Researcher: A helical glutamate, met by leucine, tyrosine and lysine side chains from an antibody Fv, marks this site on a bacterial thiamine-binding protein domain-containing protein.

The target sequence is: MSAVLDFSIFPLDKGVSLSAYVARAIRIVKESGLPYVFSPMSTSVEGEWDEVLALVTRCKDELAKDCDRIHVAIRVDWRDGPGGRLSAKVKSVEEKL

The starting Fv is: VH: EVQLQQSGPELVKPGASVKMSCKASGYTFTMYLMHWVKQKPGQGLEWIGYIDPYDGYTKYNEKFKGKATLTSDKSSSTAYMELSSLTSEDSAVYYCARNSPSMYWGQGTLVTVSA VL: DIVMTQSPATLSVTPGDRVSLSCRASQSVSNYLHWYRQKSHESPRLLIKYASQSLSGIPSRFSGSGSGSDFTLSINSVEPEDVGVYYCQNSYSYPLTFGSGTKLEIK

Here is the predicted structure of the unmutated complex.
């Protein structure tokens, strides 16, 4: 079984300079060991349903240490079947460049 | 096939430094963290730190700050660890491992520090 | 630092036995707990990730359970090839930490 989760997260109480806060969340995604893709507006991760949702919770908890209000947008595509959908797609495109 | 090939065993004297390598193949090197783990003979596993080959960012176990230095080279898909000011406490097998949880491990590099 | 406590330190068994290995964390690690087996003179091998998730290429006799701070690795019918040291590992917070290991022996 495989879930591909796409999310964006940022604080609402920190004015215009958000990159340092977003970087803290991105670090947590990298540390998770789950397959991921960073995009300008969001981050995609793949794993079991509970893994990917727990990852977003960890990102929120990290920012909650010093942020009072946090926006999170989440989309999830779940399917019954084998994983590797993110990495297989990226590898296939790279081989064709 | 993902492979992590580590450099060979090192016999070194106290006070010296040693730099070992972990050559990655079968995947995009810059997309995964490289972790390093120490195992003294007959003992358990101890996390040293990681490097992100994408930008060179490192995180260390506080116990190994000043002892270990992690670097990488994107062009050769190789991660490195240097151990400085060696003592007998540094005699161990050192593993590289891709990510955590670590599905892929190198074969280990034995470091023996002997007067 | 999160301390991972494994018990027993050594477990001597007969092939075919059902066994359970315990791992306790000094504080919650959610499901960020992984199990490895290390055979003599080999690198560790990942058996179970995220407390209970199975892996391709790992025999189905291995299963994991638990969450938070108490975790169990179960082997429902031990085989002679299962001899080795079993480690649990926290990946919830840094530094990453391993338990001291459970040595599985065949008597």
């Amino acid at each position: 079984m495989s879930a591909v989760l796409d999310f964006s997260i940022f604080p609402l109480d920190k004015g215009v300079s958000l990159s340092a806060y977003v970087a803290r969340a991105i670090r947590i995604v990298k540390e998770s060991g789950l397959p991921y893709v960073f995009s300008p507006m969001s981050t995609s991760v793949e794993g079991e349903w509970d893994e990917v949702l727990a990852l977003v919770t960890r990102c929120k908890d990290e920012l909650a240490k010093d942020c009072d209000r946090i926006h999170v947008a989440i989309r999830v595509d779940w399917r019954d079947g084998p994983g590797g959908r993110l990495s297989a797609k990226v590898k296939s495109v790279e081989e064709k460049l | 096939e993902v492979q992590l090939q580590q450099s060979g065993p090192e016999l070194v004297k106290p006070g010296a430094s040693v730099k070992m390598s972990c050559k990655a193949s079968g995947y995009t090197f810059t997309m995964y963290l490289m972790h390093w783990v120490k195992q003294k003979p007959g003992q358990g596993l101890e996390w040293i730190g990681y490097i992100d080959p994408y930008d060179g960012y490192t995180k260390y176990n506080e116990k190994f700050k000043g002892k270990a230095t992690l670097t990488s080279d994107k062009s050769s898909s190789t991660a490195y660890m240097e151990l400085s000011s060696l003592t007998s406490e540094d005699s161990a097998v050192y593993y590289c491992a891709r990510n955590s949880p670590s599905m892929y491990w190198g074969q280990g590099t034995l470091v023996t520090v002997s007067a | 630092d999160i301390v991972m406590t494994q018990s027993p330190a050594t477990l001597s068994v007969t092939p075919g036995d059902r066994v359970s290995l315990s791992c306790r964390a000094s504080q919650s690690v959610s499901n960020y707990l992984h199990w490895y087996r290390q055979k003599s003179h080999e690198s560790p091998r990942l058996l179970i990730k995220y407390a209970s998730q199975s892996l391709s290429g790992i025999p189905s006799r291995f299963s994991g359970s638990g969450s938070g701070s108490d975790f169990t690795l179960s082997i429902n019918s031990v085989e002679p090839e299962d001899v080795g040291v079993y480690y649990c590992q926290n990946s919830y917070s840094y530094p990453l930490t391993f338990g001291s290991g459970t040595k599985l022996e065949i008597k």

Modeller: That is target Glu31. All structures and outcomes here are computed, so experiments might tell a different story. HC and LC mark the antibody's heavy and light chain residues, while unprefixed residues belong to the target. Numbering runs sequentially along each chain.

Researcher: What does the substitution LC Y94H do?

Modeller: Predicted affinity decreases. In CDR-L3, histidine rests against Glu31 just as tyrosine does, so the contacts do not explain the loss.

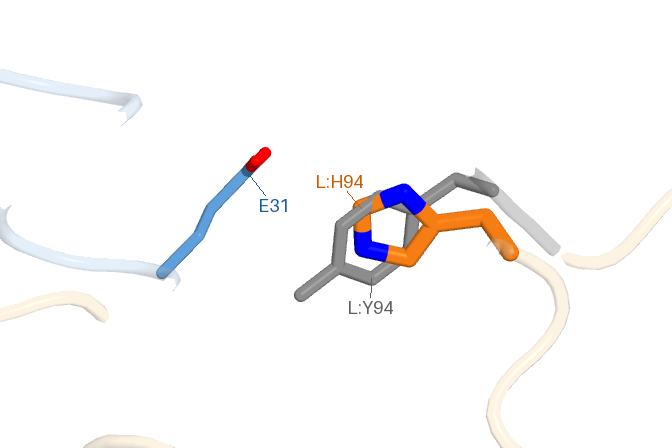
LC Y94H beside target Glu31, with the old side chain gray, the new one orange and the target blue. In every panel, a dashed line is a polar contact in that particular model; the description keeps to bonds found in a majority of the models.

Researcher: What about HC T28S and HC Y57R with LC Y94K?

Modeller: This candidate is strongly disfavored by the calculation. Beforehand, HC Thr28 has no steady contact, HC Tyr57 lies against Arg27 and LC Tyr94 against Glu31. Afterward, the antibody cannot be placed reliably. The new arginine might repel Arg27, but no substitution is isolated.

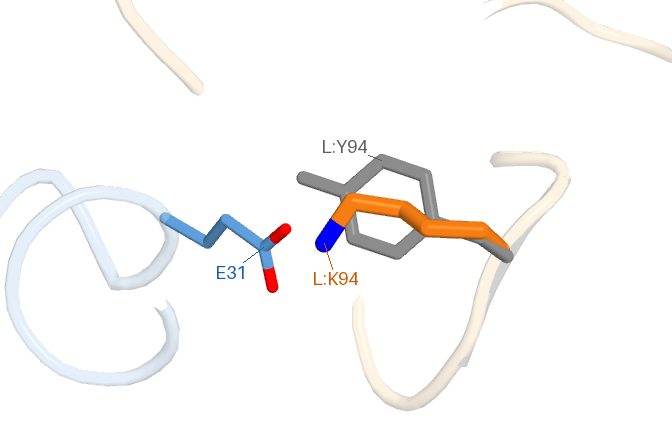
LC Y94K near target Glu31, with the variant overlaid on the earlier pose.

Researcher: And HC D52W, in CDR-H2?

Modeller: It is far less likely to bind, by the model. HC Asp52 forms salt bridges with Arg27 and Lys30, whereas bulky, neutral tryptophan yields no dependable binding arrangement.

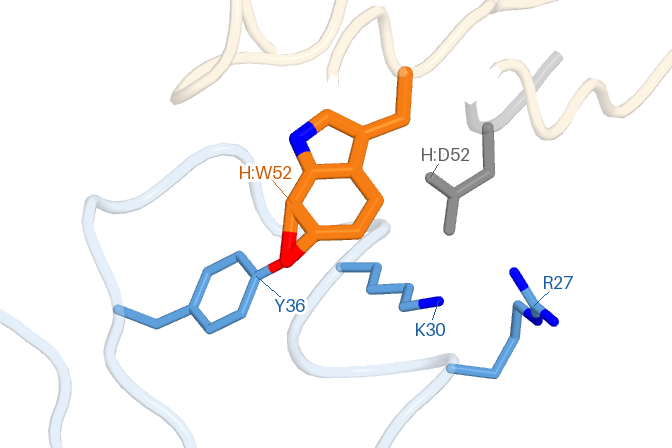
HC D52W with target Arg27, Lys30 and Tyr36.

Researcher: How does a small residue fare there, with HC D52S?

Modeller: Predicted affinity decreases sharply, and the pose is again uncertain. Since large and small neutral residues both suffer, the missing negative charge is the likely cause.

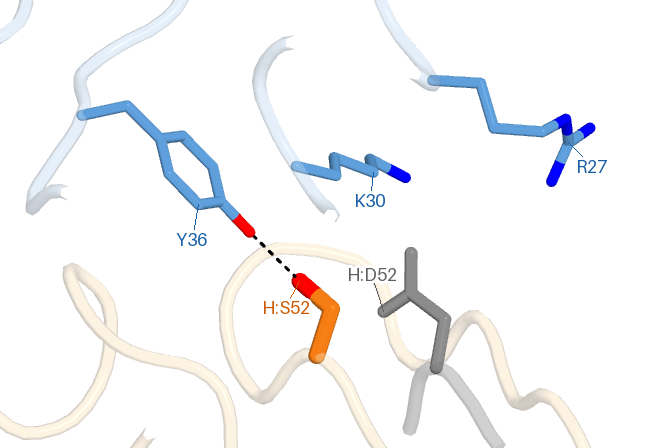
HC D52S with target Arg27, Lys30 and Tyr36.

Researcher: What comes of HC M31Q with LC Y94F?

Modeller: The pair is superior by the score and becomes the running best. HC Gln31, in CDR-H1, keeps the hydrogen bond from its backbone to Tyr36, and LC Phe94 still leans on Glu31. The tyrosine hydroxyl seems dispensable, but these unchanged contacts do not reveal which substitution helps.

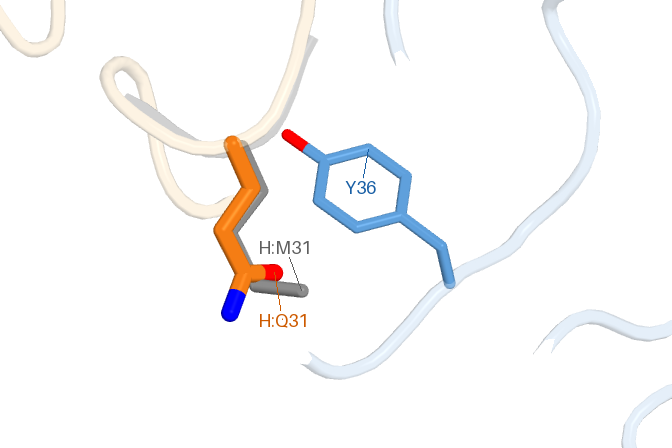
HC M31Q beside target Tyr36.

Researcher: On that background, what about HC D52E?

Modeller: It is predicted to destabilize the complex. Glutamate still pairs with Arg27 and Lys30, and LC Tyr32 gains contacts with Ala54 and Leu55, but HC Asp55 loses its salt bridge to Arg27. Side chain length probably matters here alongside charge.

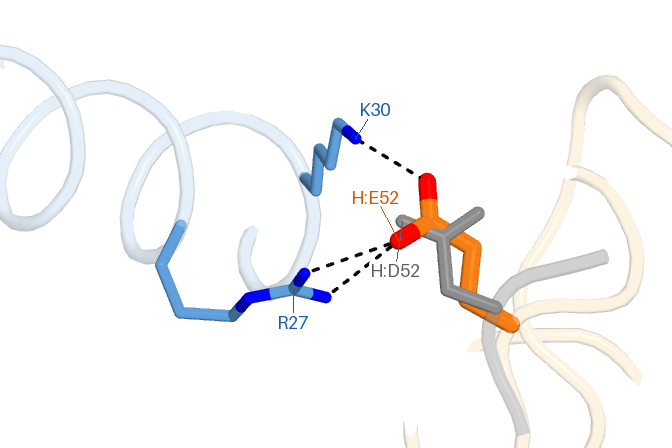
HC D52E with target Arg27 and Lys30.

Researcher: And HC Y57W?

Modeller: That candidate is inferior by the score. The larger CDR-H2 ring still rests on Arg27, while LC Tyr92 stops packing against Arg58, perhaps reflecting a small readjustment across the interface.

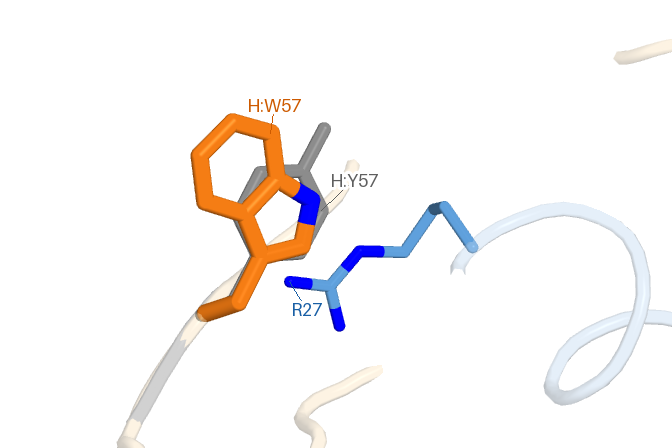
HC Y57W beside target Arg27.

Researcher: What happens with LC Y50K, in CDR-L2?

Modeller: Predicted affinity increases, making this the running best. Tyrosine hydrogen bonds to the Ser32 backbone and lies against Leu34 and Glu51. Lysine retains the Leu34 contact and forms a salt bridge with Glu51. That charge pairing plausibly outweighs losing the Ser32 bond and the contacts of LC Gln53 with Glu51.

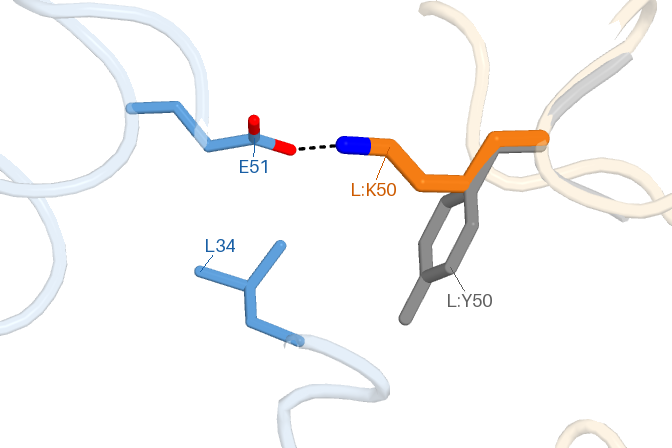
LC Y50K with target Leu34 and Glu51, the old binder overlaid on the new pose.

Researcher: How about LC N31I, LC K50Y and LC Q53T together?

Modeller: They are favored by the calculation, and all carry forward. In CDR-L1, LC Ile31 nestles against Glu51 and Ala54, where asparagine has no steady partner. LC Tyr50 trades the salt bridge for its original contacts. LC Thr53, replacing a now disengaged glutamine, touches Glu48 and hydrogen bonds to Glu51. LC Tyr32 also gains packing and a hydrogen bond at Ala54. Broader coverage of this helix may explain the gain, though the credit belongs to the set.

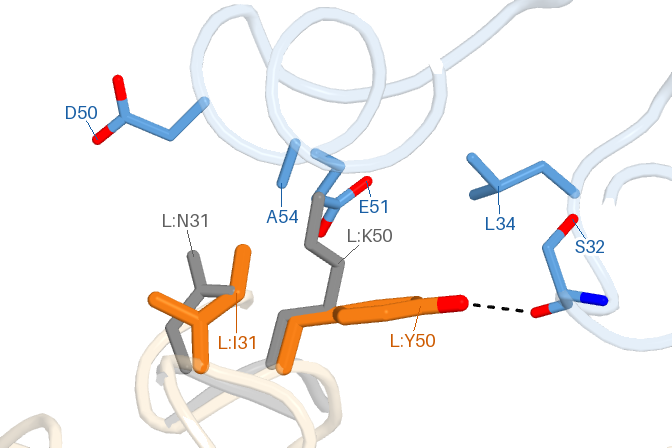
LC K50Y and LC N31I with target Ser32, Leu34, Asp50, Glu51 and Ala54, the old binder overlaid on the new pose.

Researcher: What do HC Y54W and HC K59D do?

Modeller: They are predicted to destabilize the complex greatly. Either ring at HC position 54 only grazes Lys30. At HC position 59, however, a salt bridge with Glu31 gives way to neighboring negative charges, making repulsion the likelier cause. LC Tyr92 also loses its packing against Arg58.

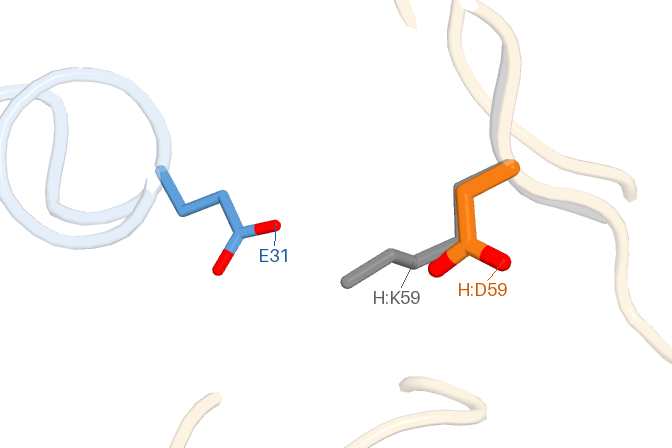
HC K59D beside target Glu31.

Researcher: And HC Y57E with LC Y92E?

Modeller: This candidate is less likely to bind, by the model. HC Glu57 stays against Arg27 and adds a salt bridge to it. LC Glu92, in CDR-L3, keeps its backbone hydrogen bond to Arg58 but lacks the ring's packing, and LC Tyr32 no longer rests on Ala54. The new charge pair apparently cannot offset the lost packing.

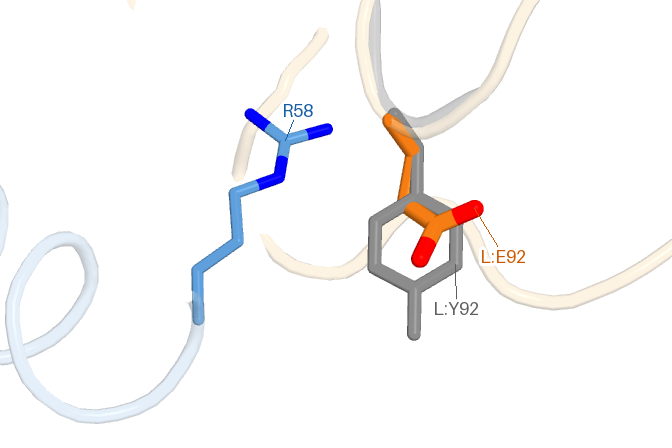
LC Y92E beside target Arg58.

Researcher: What about HC Q31R?

Modeller: Predicted affinity is essentially unchanged, so glutamine stays. Arginine preserves the bond from its own backbone to Tyr36 and adds one to that residue's backbone, without evident benefit.

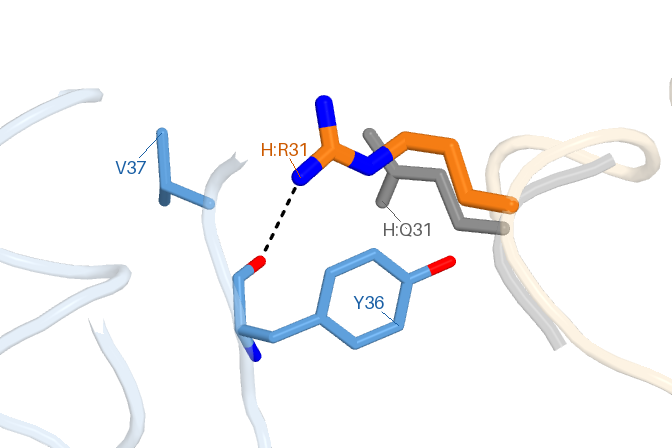
HC Q31R with target Tyr36 and Val37.

Researcher: How do LC I31K, LC K49Y and LC F94N fare?

Modeller: They are far inferior by the score, and the antibody adopts a different pose. LC Lys31 pairs with Glu48 instead of covering Glu51 and Ala54. Framework LC position 49 goes from brushing Glu51 to contacting Pro35 and hydrogen bonding with Ser87. LC Asn94 scarcely reaches Glu31. The new contacts seem a poor exchange for the old packing.

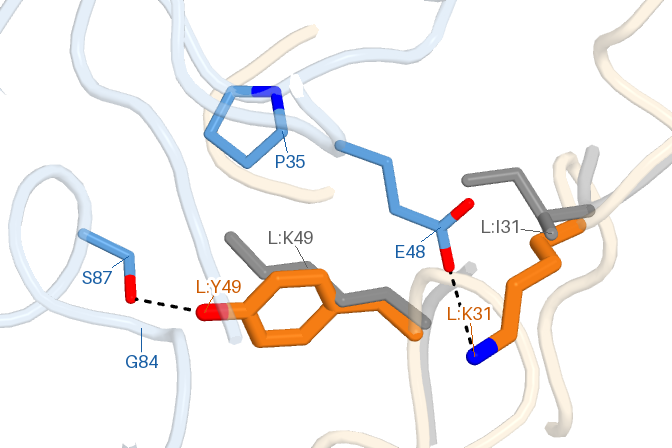
LC I31K and LC K49Y with target Pro35, Glu48, Gly84 and Ser87, the old binder overlaid on the new pose.

Researcher: And HC Y50L alone?

Modeller: Predicted affinity decreases steeply. This CDR-H2 tyrosine lies against Glu31 and hydrogen bonds to it, while leucine hardly makes contact, probably because it is shorter and has no hydroxyl. Light chain packing at Ala54 and Arg58 suffers too.

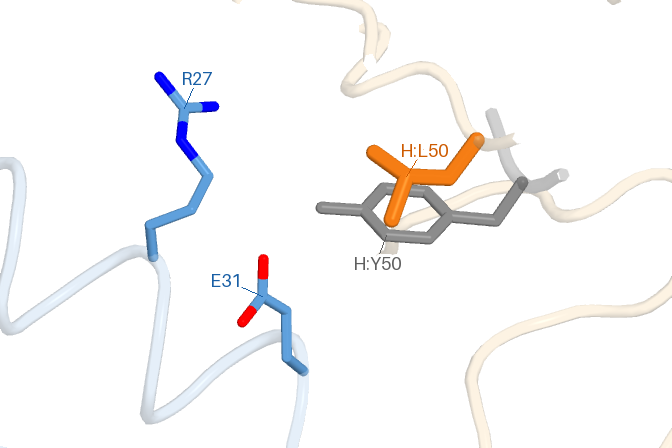
HC Y50L with target Arg27 and Glu31.

Researcher: What follows from HC Y57H, HC N99Y and LC F94I?

Modeller: The calculation strongly disfavors them. HC His57 and LC Ile94 maintain contact with Arg27 and Glu31 respectively, but HC Tyr99, in CDR-H3, merely skims Gly33, where asparagine sits closely. The pose shifts: HC Pro101 meets Pro35, LC Thr53 leaves Glu48 and Glu51, and LC Tyr32 loses its bond to Ala54. Bulk near Gly33 could be responsible, though it is not tested alone.

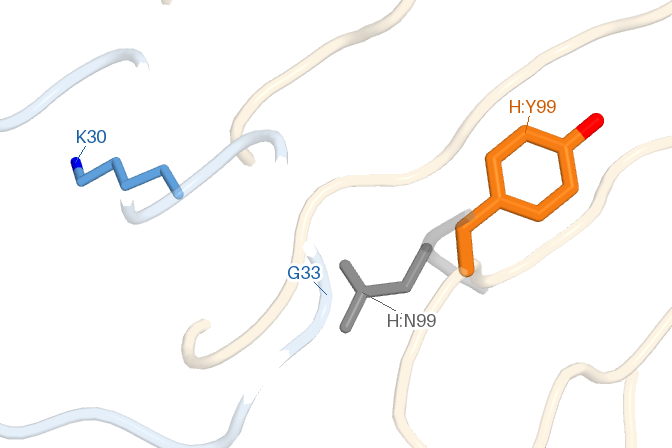
HC N99Y with target Lys30 and Gly33.

Researcher: What does LC Y32F do?

Modeller: It is predicted to stabilize the complex and becomes the running best. The CDR-L1 ring remains against Ala54 and Arg58, without the hydrogen bond to the Ala54 backbone. LC Tyr92 gains a hydrogen bond to Asp61, while HC Gln31 loses its Tyr36 bond and HC Leu33 its Lys30 contact. Removing the hydroxyl may let the ring settle more comfortably.

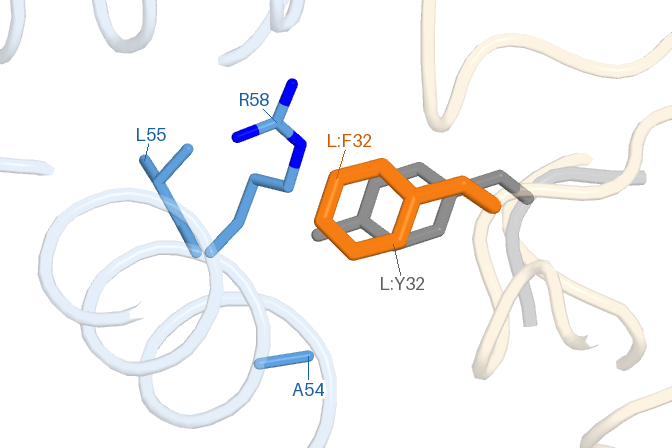
LC Y32F with target Ala54, Leu55 and Arg58.

Researcher: And HC Y54D with HC S100G?

Modeller: The candidate is about level by the score, so neither is kept. Both positions remain marginal, near Lys30 and Gly33 respectively. HC Asn99 swaps Gly33 packing for a bond to the Lys30 backbone, HC Pro101 meets Pro35, and LC Thr53 loses packing against Glu51. These changes may simply cancel.

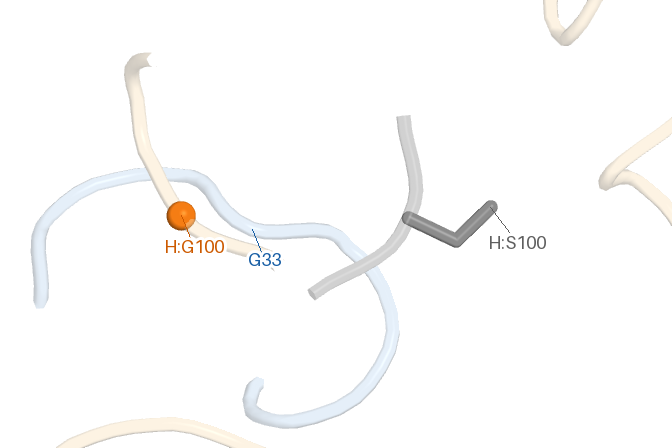
HC S100G near target Gly33, the old binder overlaid on the new pose.

Researcher: What about HC Y54Q, LC I31N and LC Y50V?

Modeller: Binding is much less likely, by the model. HC position 54 still only brushes Lys30. LC Asn31 just grazes Asp50, whereas isoleucine covers Asp50, Glu51 and Ala54. LC Val50 keeps Glu51 but loses Ser32 and Leu34. LC Thr53 also leaves Glu51, and LC Tyr92 loses its Arg58 packing. Renewed heavy chain contacts with Tyr36 and Lys30 apparently cannot compensate.

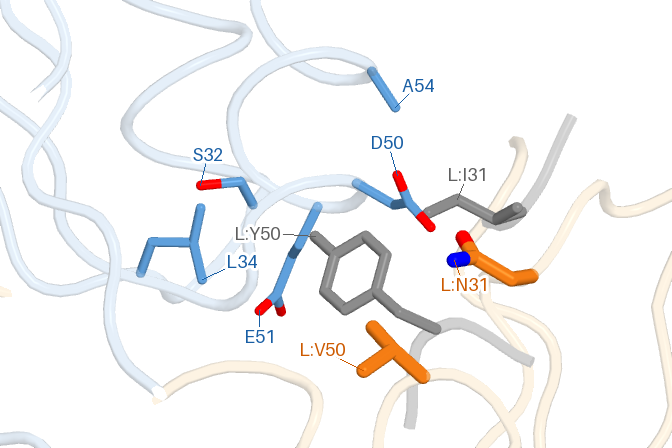
LC Y50V and LC I31N with target Ser32, Leu34, Asp50, Glu51 and Ala54.

Researcher: Which design is best overall?

Modeller: The one carrying HC M31Q, LC N31I, LC Y32F, LC Q53T and LC Y94F. It is far superior to the start by the score, and its interface is confidently predicted.

Its sequence is: VH: EVQLQQSGPELVKPGASVKMSCKASGYTFTQYLMHWVKQKPGQGLEWIGYIDPYDGYTKYNEKFKGKATLTSDKSSSTAYMELSSLTSEDSAVYYCARNSPSMYWGQGTLVTVSA VL: DIVMTQSPATLSVTPGDRVSLSCRASQSVSIFLHWYRQKSHESPRLLIKYASTSLSGIPSRFSGSGSGSDFTLSINSVEPEDVGVYYCQNSYSFPLTFGSGTKLEIK

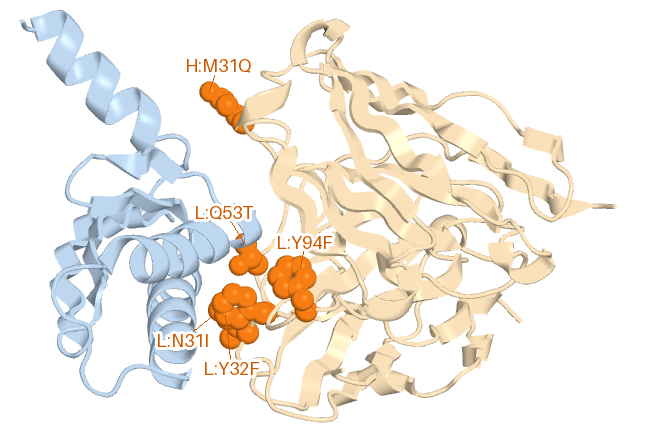
The final complex, with the target pale blue, the binder pale orange and side chains that differ from the start as orange spheres.

Researcher: So what does this target want from a binder?

Modeller: The predictions favor matched charges and tyrosine rings in CDR-H2: short, acidic HC Asp52 for Arg27 and Lys30, HC Tyr57 against Arg27, and hydrogen-bonding HC Tyr50 with positive HC Lys59 for Glu31. HC Leu33 and aromatic LC Phe94 pack around that glutamate, and compact HC Asn99 sits by Gly33.

Along the helix from Asp50 to Asp61, they favor nonpolar LC Ile31 and LC Phe32, with hydrogen bonds from LC Thr53 to Glu51 and from LC Tyr92 to Arg58 and Asp61. LC position 50 suits a side chain reaching both Leu34 and Glu51, as tyrosine and lysine do.

Single substitutions argue against neutralizing or lengthening HC Asp52, leucine at HC position 50, tryptophan at HC position 57 and histidine at LC position 94. Combined substitutions suggest, less directly, avoiding acid beside Glu31, bulk beside Gly33, and trading light chain packing for salt bridges.